Scientist: The binder covers a mostly helical surface on a GAF domain-containing protein from Gammaproteobacteria, where hydrophobic side chains lie among charged ones.

The target is: MIDTLLRRELNAVEIASYQARGATEVFLAIDKSLQRMVGHRLLTILTYDDTMSAAMRLYSSQPKIYPAGISDPIVSSSWADQLLRHGQPYVGNCAADLDRVFAYHDRLASLKLGSVVNMPIRWRGKVKGTLNMLDGEGHYTALDIDAVKAIAHMALPALLDG

The starting 79-residue minibinder is: MSRRRRRELMYYANAIMQYFQQALEKAPPEERAKILEKYEEARESLAKTFPKEAELVYAIFEAFLEYFEVLLKFLEKEE

Co-folded model of the target and the binder:
């Protein structure tokens, strides 16, 4: 049952958060939880400045080929507006969908990415961060978006605590 | 915040979350709004106990509120 799995994964992230010495250990627990629940080949957690002019990558599940600590400018688009201004999740299920929302790098070619989930993490009515999962084509077609939302928001205290 | 103070905060927060999850699961639909009012009261009480960490308390409670909203959607489908 989805509720039982979600409850177990929430508890696992909560325990890890209790024991964590910093934000990265919380993000790692969320990464592992979402790997068990839905799967991903790349997971990132980003934070945004107050002007929404740039995104900072705080976490990457693939640190050697897609490292954390990189700040990228935010290009205005209807996708960025829906995700960051309106706080609406995005799910893309094919390479064309992915190309519209993800700046691809040659070093990621071995991952064969073709689907994406962008989950906004909201704080007091604003998007404070996003959790992003990528996988092969069609992987997120039957996604339980509410379960992802619940787990992703467990990052919120770590995003604010620094 | 010391590691001991952080562990103490997380201990109480965890106990509170387990309590409210069970309360929401057991309560009839008409009582859920009152349970969520008590959740807000628990947030304020915990923030008073850990005043230097009040913003962290609020963030923890907001994160779990997202989960509780998902839980309530699930419970409504089963009813």
């Amino acid at each position: 049952m989805i509720d039982t799995l979600l409850r177990r994964e929430l508890n696992a992230v909560e325990i890890a958060s209790y024991q964590a010495r910093g934000a990265t250990e919380v993000f790692l627990a969320i990464d592992k939880s979402l790997q068990r629940m839905v799967g991903h080949r790349l997971l990132t957690i980003l934070t945004y400045d107050d002007t929404m002019s740039a995104a900072m990558r705080l976490y990457s599940s693939q640190p050697k080929i897609y490292p954390a600590g990189i700040s990228d400018p935010i290009v205005s688009s209807s996708w960025a507006d829906q995700l960051l201004r309106h706080g609406q999740p995005y799910v893309g299920n094919c390479a064309a969908d992915l190309d519209r929302v993800f700046a691809y790098h040659d070093r990621l070619a071995s991952l064969k990415l073709g689907s994406v989930v962008n989950m906004p993490i909201r704080w007091r009515g604003k998007v404070k961060g996003t959790l992003n999962m990528l996988d092969g084509e069609g992987h997120y077609t039957a996604l339980d978006i509410d379960a992802v939302k619940a787990i992703a928001h467990m990052a919120l205290p770590a995003l604010l605590d620094g | 915040m010391s590691r001991r103070r952080r562990r103490e905060l997380m201990y109480y927060a965890n106990a509170i979350m387990q309590y409210f999850q069970q309360a929401l699961e057991k309560a009839p639909p008409e009582e859920r709004a009152k349970i969520l009012e008590k959740y807000e009261e628990a947030r304020e009480s915990l923030a008073k106990t850990f005043p230097k960490e009040a913003e962290l308390v609020y963030a923890i409670f907001e994160a779990f509120l997202e989960y509780f909203e998902v839980l309530l959607k699930f419970l409504e489908k089963e009813e």

How do they meet?

Colleague: Through the binder's first and third helices. All structures here are models, and effects on binding are predicted from their interfaces, not measured. Each mutant is compared with the parent, the best binder so far.

Scientist: What does the replacement E66K do? The binder's Glu66, in helix 3, rests against target His153.

Colleague: Predicted affinity decreases sharply, and no reliable binding mode emerges. A positive charge may be unwelcome near target Lys149.

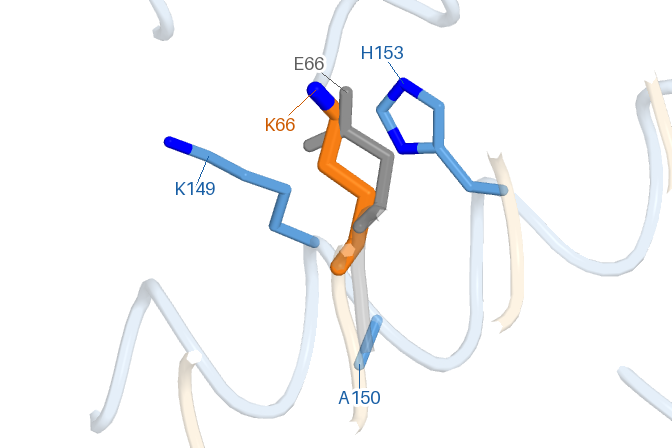
E66K beside target Lys149 and His153, with the old side chain gray, the new one orange and target residues blue. The close-ups each come from a single predicted structure, whose polar contacts are dashed; the description keeps to bonds found in a majority of the models.

Scientist: And N14Y, in helix 1? Asn14 lies against target Glu14.

Colleague: It ranks about level with the parent. The ring adds contact with target Tyr18, but binder Gln21 loses target Arg7, perhaps cancelling the gain.

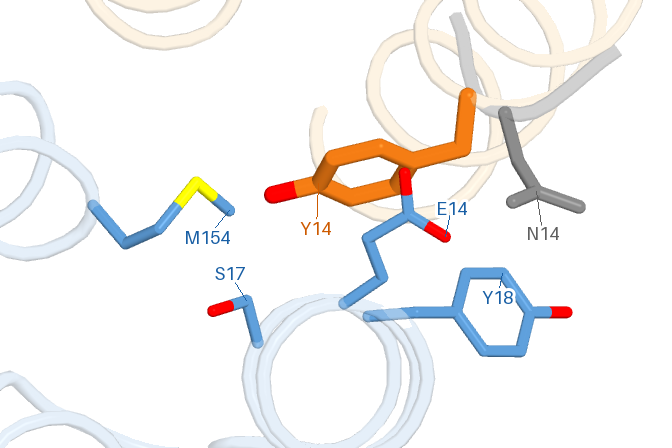
N14Y with target Glu14, Ser17 and Tyr18.

Scientist: Next door, Ala13 only grazes target Glu14. What about A13V?

Colleague: It ranks far lower, with no convincing placement. So slight a contact doesn't explain that; branched valine may disturb the helix or its packing.

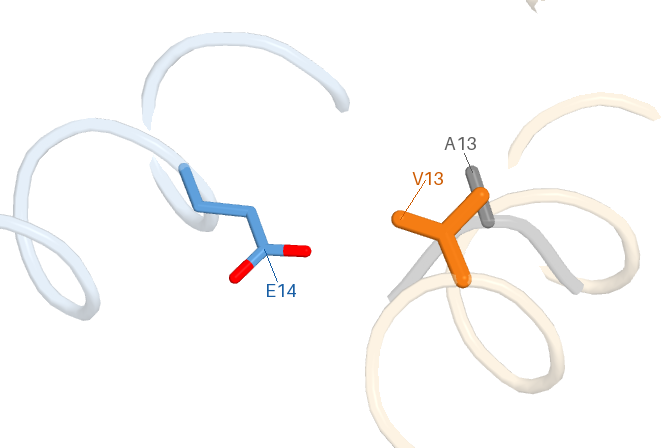
A13V near target Glu14.

Scientist: L71Y changes a helix 3 leucine that just brushes target Asp3.

Colleague: That mutant underperforms badly in silico, and its position on the target is uncertain. The larger, polar ring may fit poorly here.

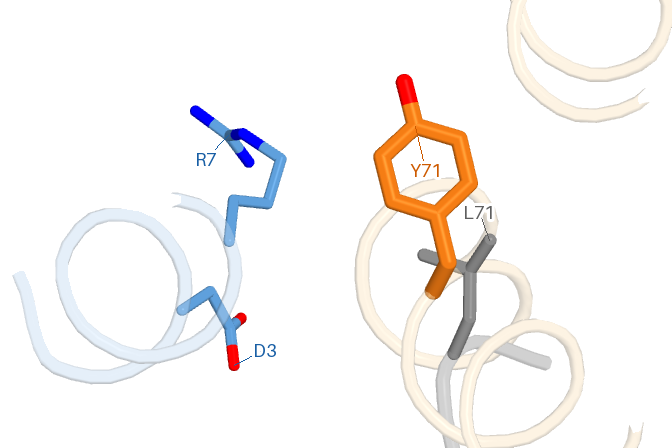
L71Y with target Asp3 and Arg7.

Scientist: How does A59P fare? Ala59, in helix 3, nestles against target Trp123, Leu156 and Pro157.

Colleague: It is predicted to destabilize the complex greatly, leaving no dependable arrangement. Proline lacks a backbone amide hydrogen and probably distorts the helix against this hydrophobic patch.

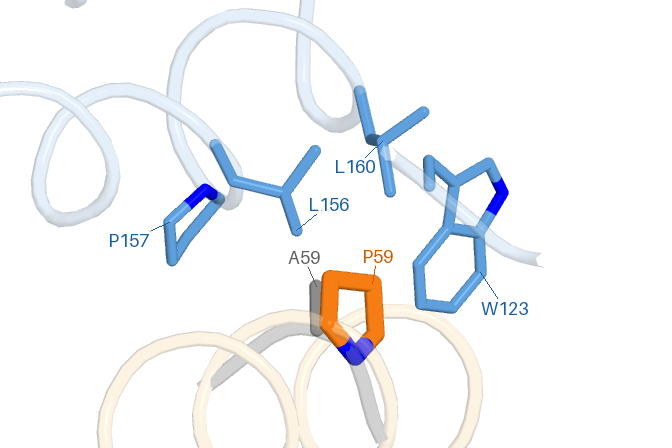
A59P laid onto the parent's pose, with target Trp123, Leu156 and Pro157.

Scientist: Take R7L, F64S and E66H together. Binder Arg7 skims target Tyr18, Phe64 contacts target Leu10, Glu14 and Met154, and Glu66 meets target His153.

Colleague: Predicted affinity is much lower, without a credible docked structure. Losing the phenylalanine's hydrophobic bulk is a plausible cause, but the replacements can't be separated.

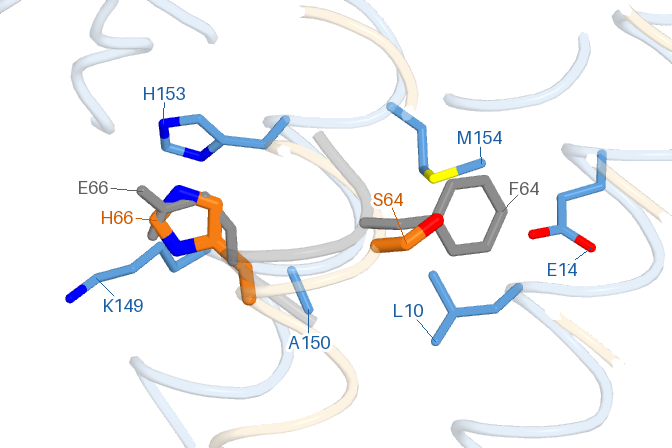
E66H and F64S with target Leu10, His153 and Met154.

Scientist: What about Q21E? Gln21, in helix 1, leans on target Arg7.

Colleague: Predicted affinity increases, making this the new parent. Glu21 forms a salt bridge with that arginine, likely adding attraction at an unchanged side-chain length, although binder Phe74 loses target Asp3.

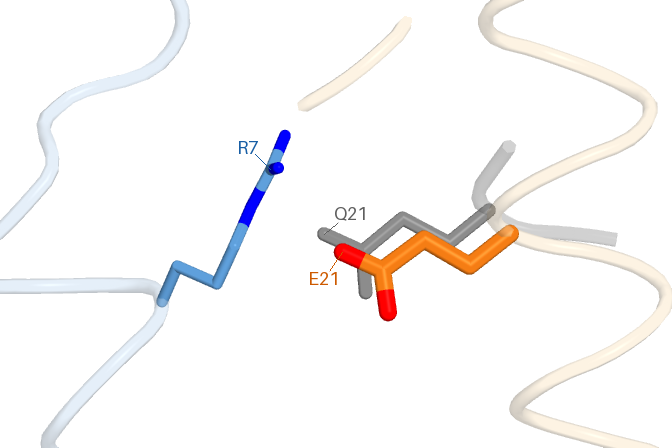
Q21E beside target Arg7.

Scientist: Suppose E21S puts serine in place of that bridging glutamate.

Colleague: It ranks lower. Serine hydrogen-bonds to target Arg7, but binder Ala59, Phe64 and Phe74 each lose some packing. A short, neutral partner seems a poor substitute for the charge pair.

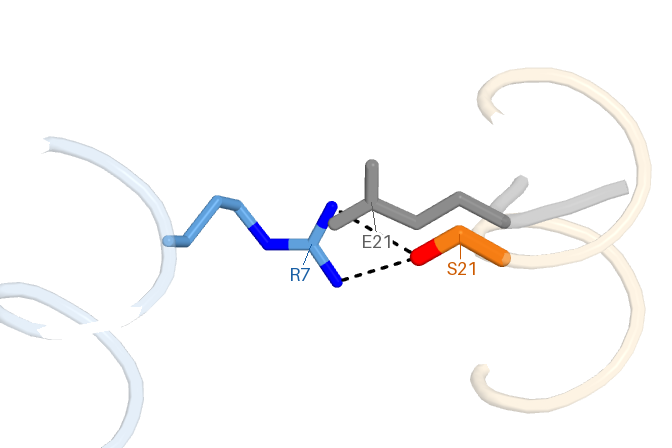
E21S beside target Arg7.

Scientist: And E21L, E25D and L71E? Glu21 and Glu25 both pair with target Arg7, while Leu71 now sits against target Ile2.

Colleague: Predicted affinity falls steeply. Asp25 keeps a salt bridge, and it and Glu71 touch target Ile2, but Leu21 hardly reaches the target. Binder Glu62 also loses its hydrogen bond to the backbone of target Arg124. The missing bridge at 21 may contribute, though this mutant doesn't isolate it.

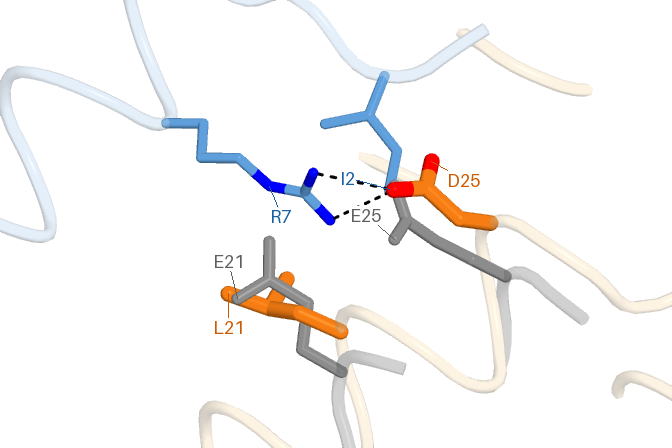
E25D and E21L with target Ile2 and Arg7.

Scientist: What does L71Y do in this parent, where the leucine contacts target Ile2?

Colleague: It underperforms in silico. Tyr71 hydrogen-bonds to target Arg7, while binder Glu25 loses its bridge there and Glu62 its backbone bond. Despite some added packing elsewhere, tyrosine apparently disrupts more than it supplies.

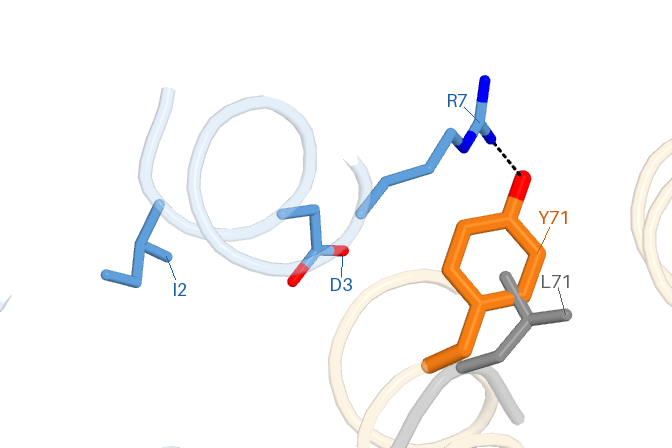
L71Y with target Ile2, Asp3 and Arg7.

Scientist: Consider N14F, E66Q and Y67F. Asn14 touches target Glu14; Glu66 meets target His153 and here bridges to Lys149; Tyr67 covers target Leu6, Leu10 and Ala150.

Colleague: The combination ranks far lower. Phe14 adds target Ser17 and Tyr18, but Gln66 loses the bridge and Phe67 loses Ala150. Binder Glu55 gains a bridge to target Arg124 as Glu62 lets go of it. The losses may outweigh the gains, with no single replacement clearly responsible.

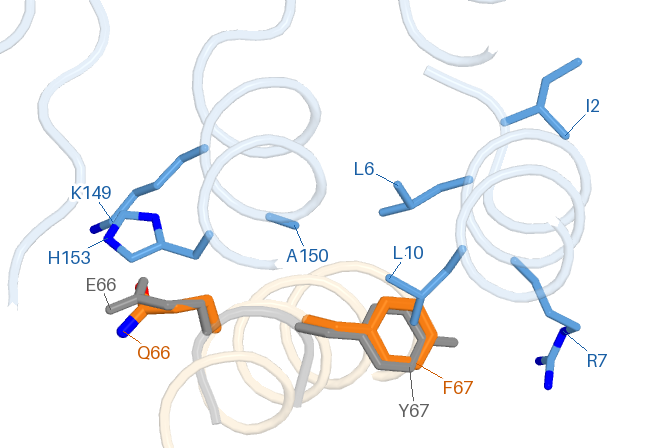
Y67F and E66Q with target Leu6, Leu10, Lys149 and His153.

Scientist: How about E21G, E25I and Y67R? The glutamates bridge to target Arg7, and the tyrosine lies on target Leu6, Leu10 and Ala150.

Colleague: They are predicted to destabilize the complex severely, and no trustworthy pose remains. Removing both acids while putting a charge on a hydrophobic patch offers several possible causes.

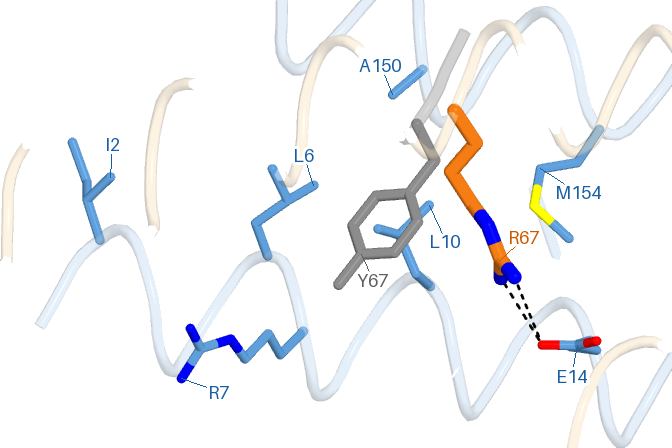
Y67R with target Leu6, Leu10 and Ala150.

Scientist: F74L lies toward the end of helix 3, where Phe74 contacts target Met1 and Ile2.

Colleague: This mutant outperforms the parent in silico and takes its place. Leu74 only brushes target Ile2 and Thr4, but binder Leu75 now packs against Ile2. The smaller side chain may let the target's N-terminus settle better.

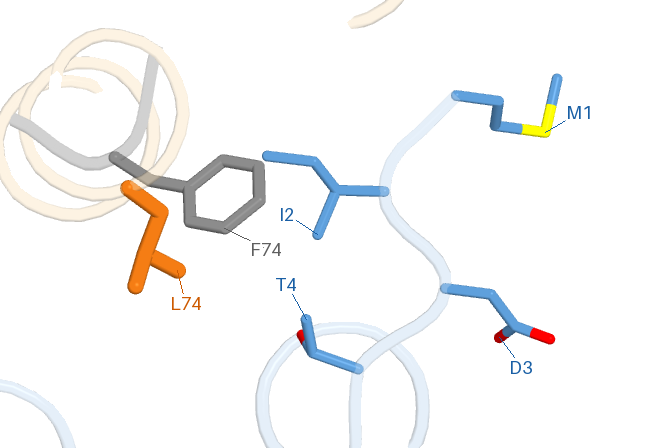
F74L with target Met1, Ile2 and Thr4.

Scientist: What happens with E66N, at the glutamate resting on target His153?

Colleague: Predicted affinity is far lower, with no well-defined complex. Asparagine is shorter and less suited to helices, and either could matter.

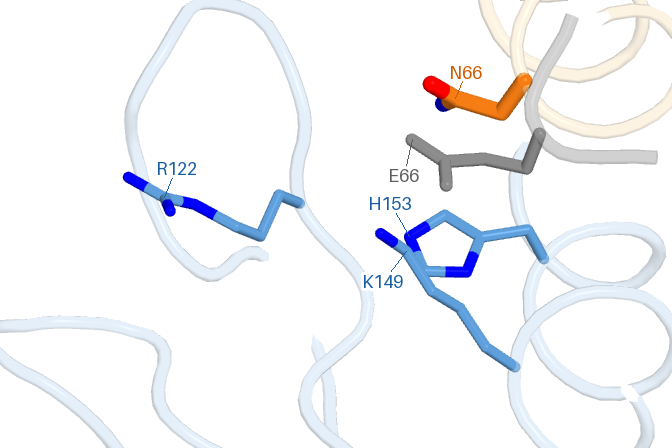
E66N near target Lys149 and His153.

Scientist: And E78Q? Glu78, near the binder's C-terminus, touches target Ile2.

Colleague: Predicted affinity is essentially unchanged, so the parent stays. Glutamine keeps the contact, suggesting that charge matters little here.

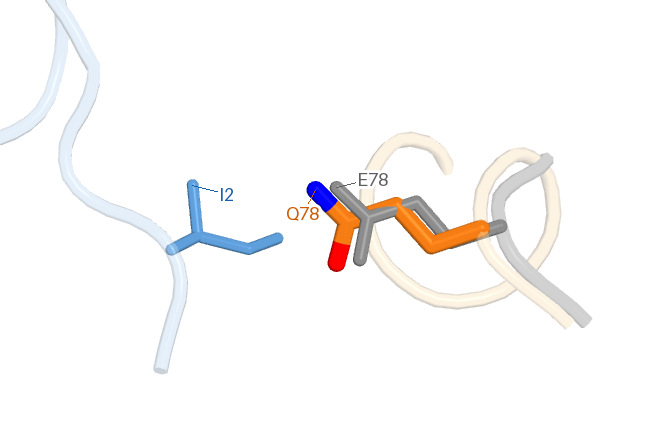
E78Q beside target Ile2.

Scientist: Now A63G, E66K and L75H. Ala63 lightly touches target His153, Met154, Leu156 and Pro157; Glu66 meets His153; Leu75 contacts target Ile2.

Colleague: The mutant ranks far lower and can't be placed with confidence. Glycine may loosen the helix and histidine may suit Ile2 poorly, but E66K alone was already damaging in the starting binder.

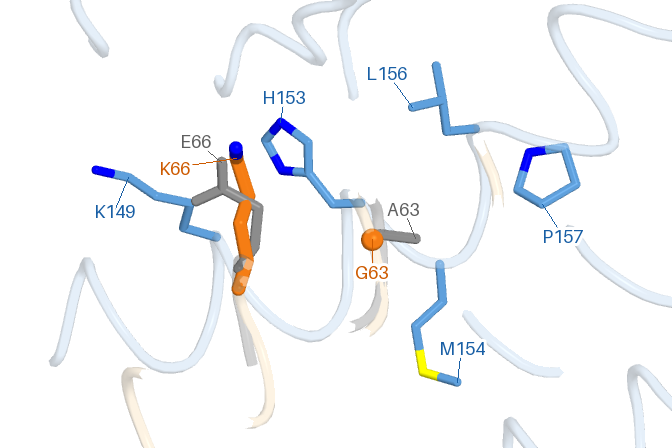
A63G and E66K with target Lys149, His153 and Met154.

Scientist: What about E66K alone in this parent, with Glu66 still against target His153?

Colleague: Again predicted affinity drops sharply and the binding mode is unresolved. That fits repulsion near target Lys149, and shows the other two replacements aren't needed for a large loss.

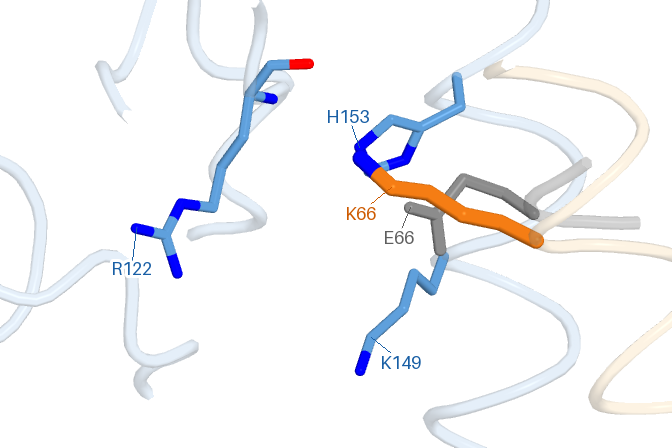
E66K with target Arg122, Lys149 and His153.

Scientist: How do R3W, M10Y and E66Q fare? Binder Arg3, in helix 1, has no lasting target contact; Met10 lies on target Ser17 and Tyr18; Glu66 meets target His153.

Colleague: Together they are predicted to stabilize the complex, and all are kept. Trp3 lies across the target's Ala20, Arg21 and Gly22 loop. Tyr10 and Gln66 retain their predecessors' contacts, and binder Arg7 now packs against target Tyr18. The added aromatic surface may help, though no replacement earns individual credit. Position 66 evidently can do without a negative charge in this setting.

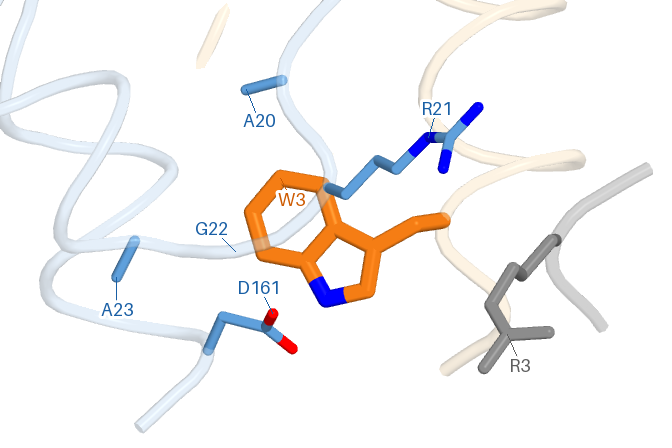
R3W with target Ala20, Arg21 and Gly22.

Scientist: Which design is best overall?

Colleague: That one, carrying R3W, M10Y, Q21E, E66Q and F74L. It ranks far higher than the start, with a confidently modelled interface.

Its sequence is: MSWRRRRELYYYANAIMQYFEQALEKAPPEERAKILEKYEEARESLAKTFPKEAELVYAIFEAFLQYFEVLLKLLEKEE

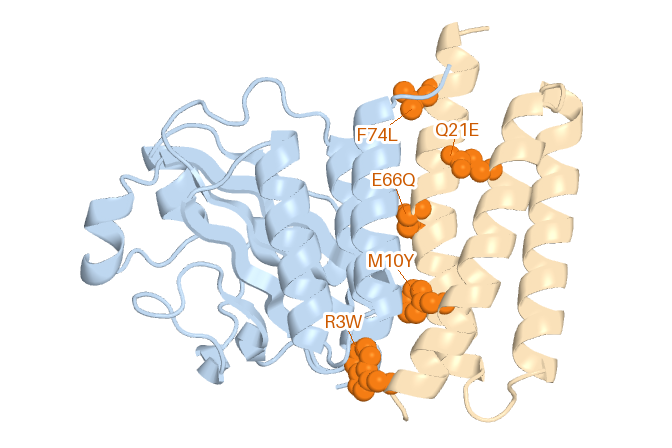
The final complex, with the target pale blue, the binder pale orange and side chains changed from the start as orange spheres.

Scientist: So what does this target want from a binder?

Colleague: The predictions favor an intact helix 3 with a hydrophobic face: small Ala59 against target Trp123, Leu156 and Pro157, Ala63 and Phe64 against target Met154, and Tyr67 over target Leu6 and Leu10. Leucines at 71, 74 and 75 suit the target's N-terminal end.

They also favor acids at 21 and 25 facing target Arg7, with the direct evidence at 21. Binder Arg6 and Lys73 pair with target Asp161 and Asp146, though neither was varied. Position 66 accommodates glutamate or, in the best design, glutamine, whose shared length may suit target His153. Aromatics at 3 and 10 are supported only as part of that combination.

The predictions argue against lysine or asparagine at 66, proline at 59, valine at 13, serine at 21 and tyrosine at 71. Extra contacts alone, as tyrosine at 14 shows, need not raise predicted affinity.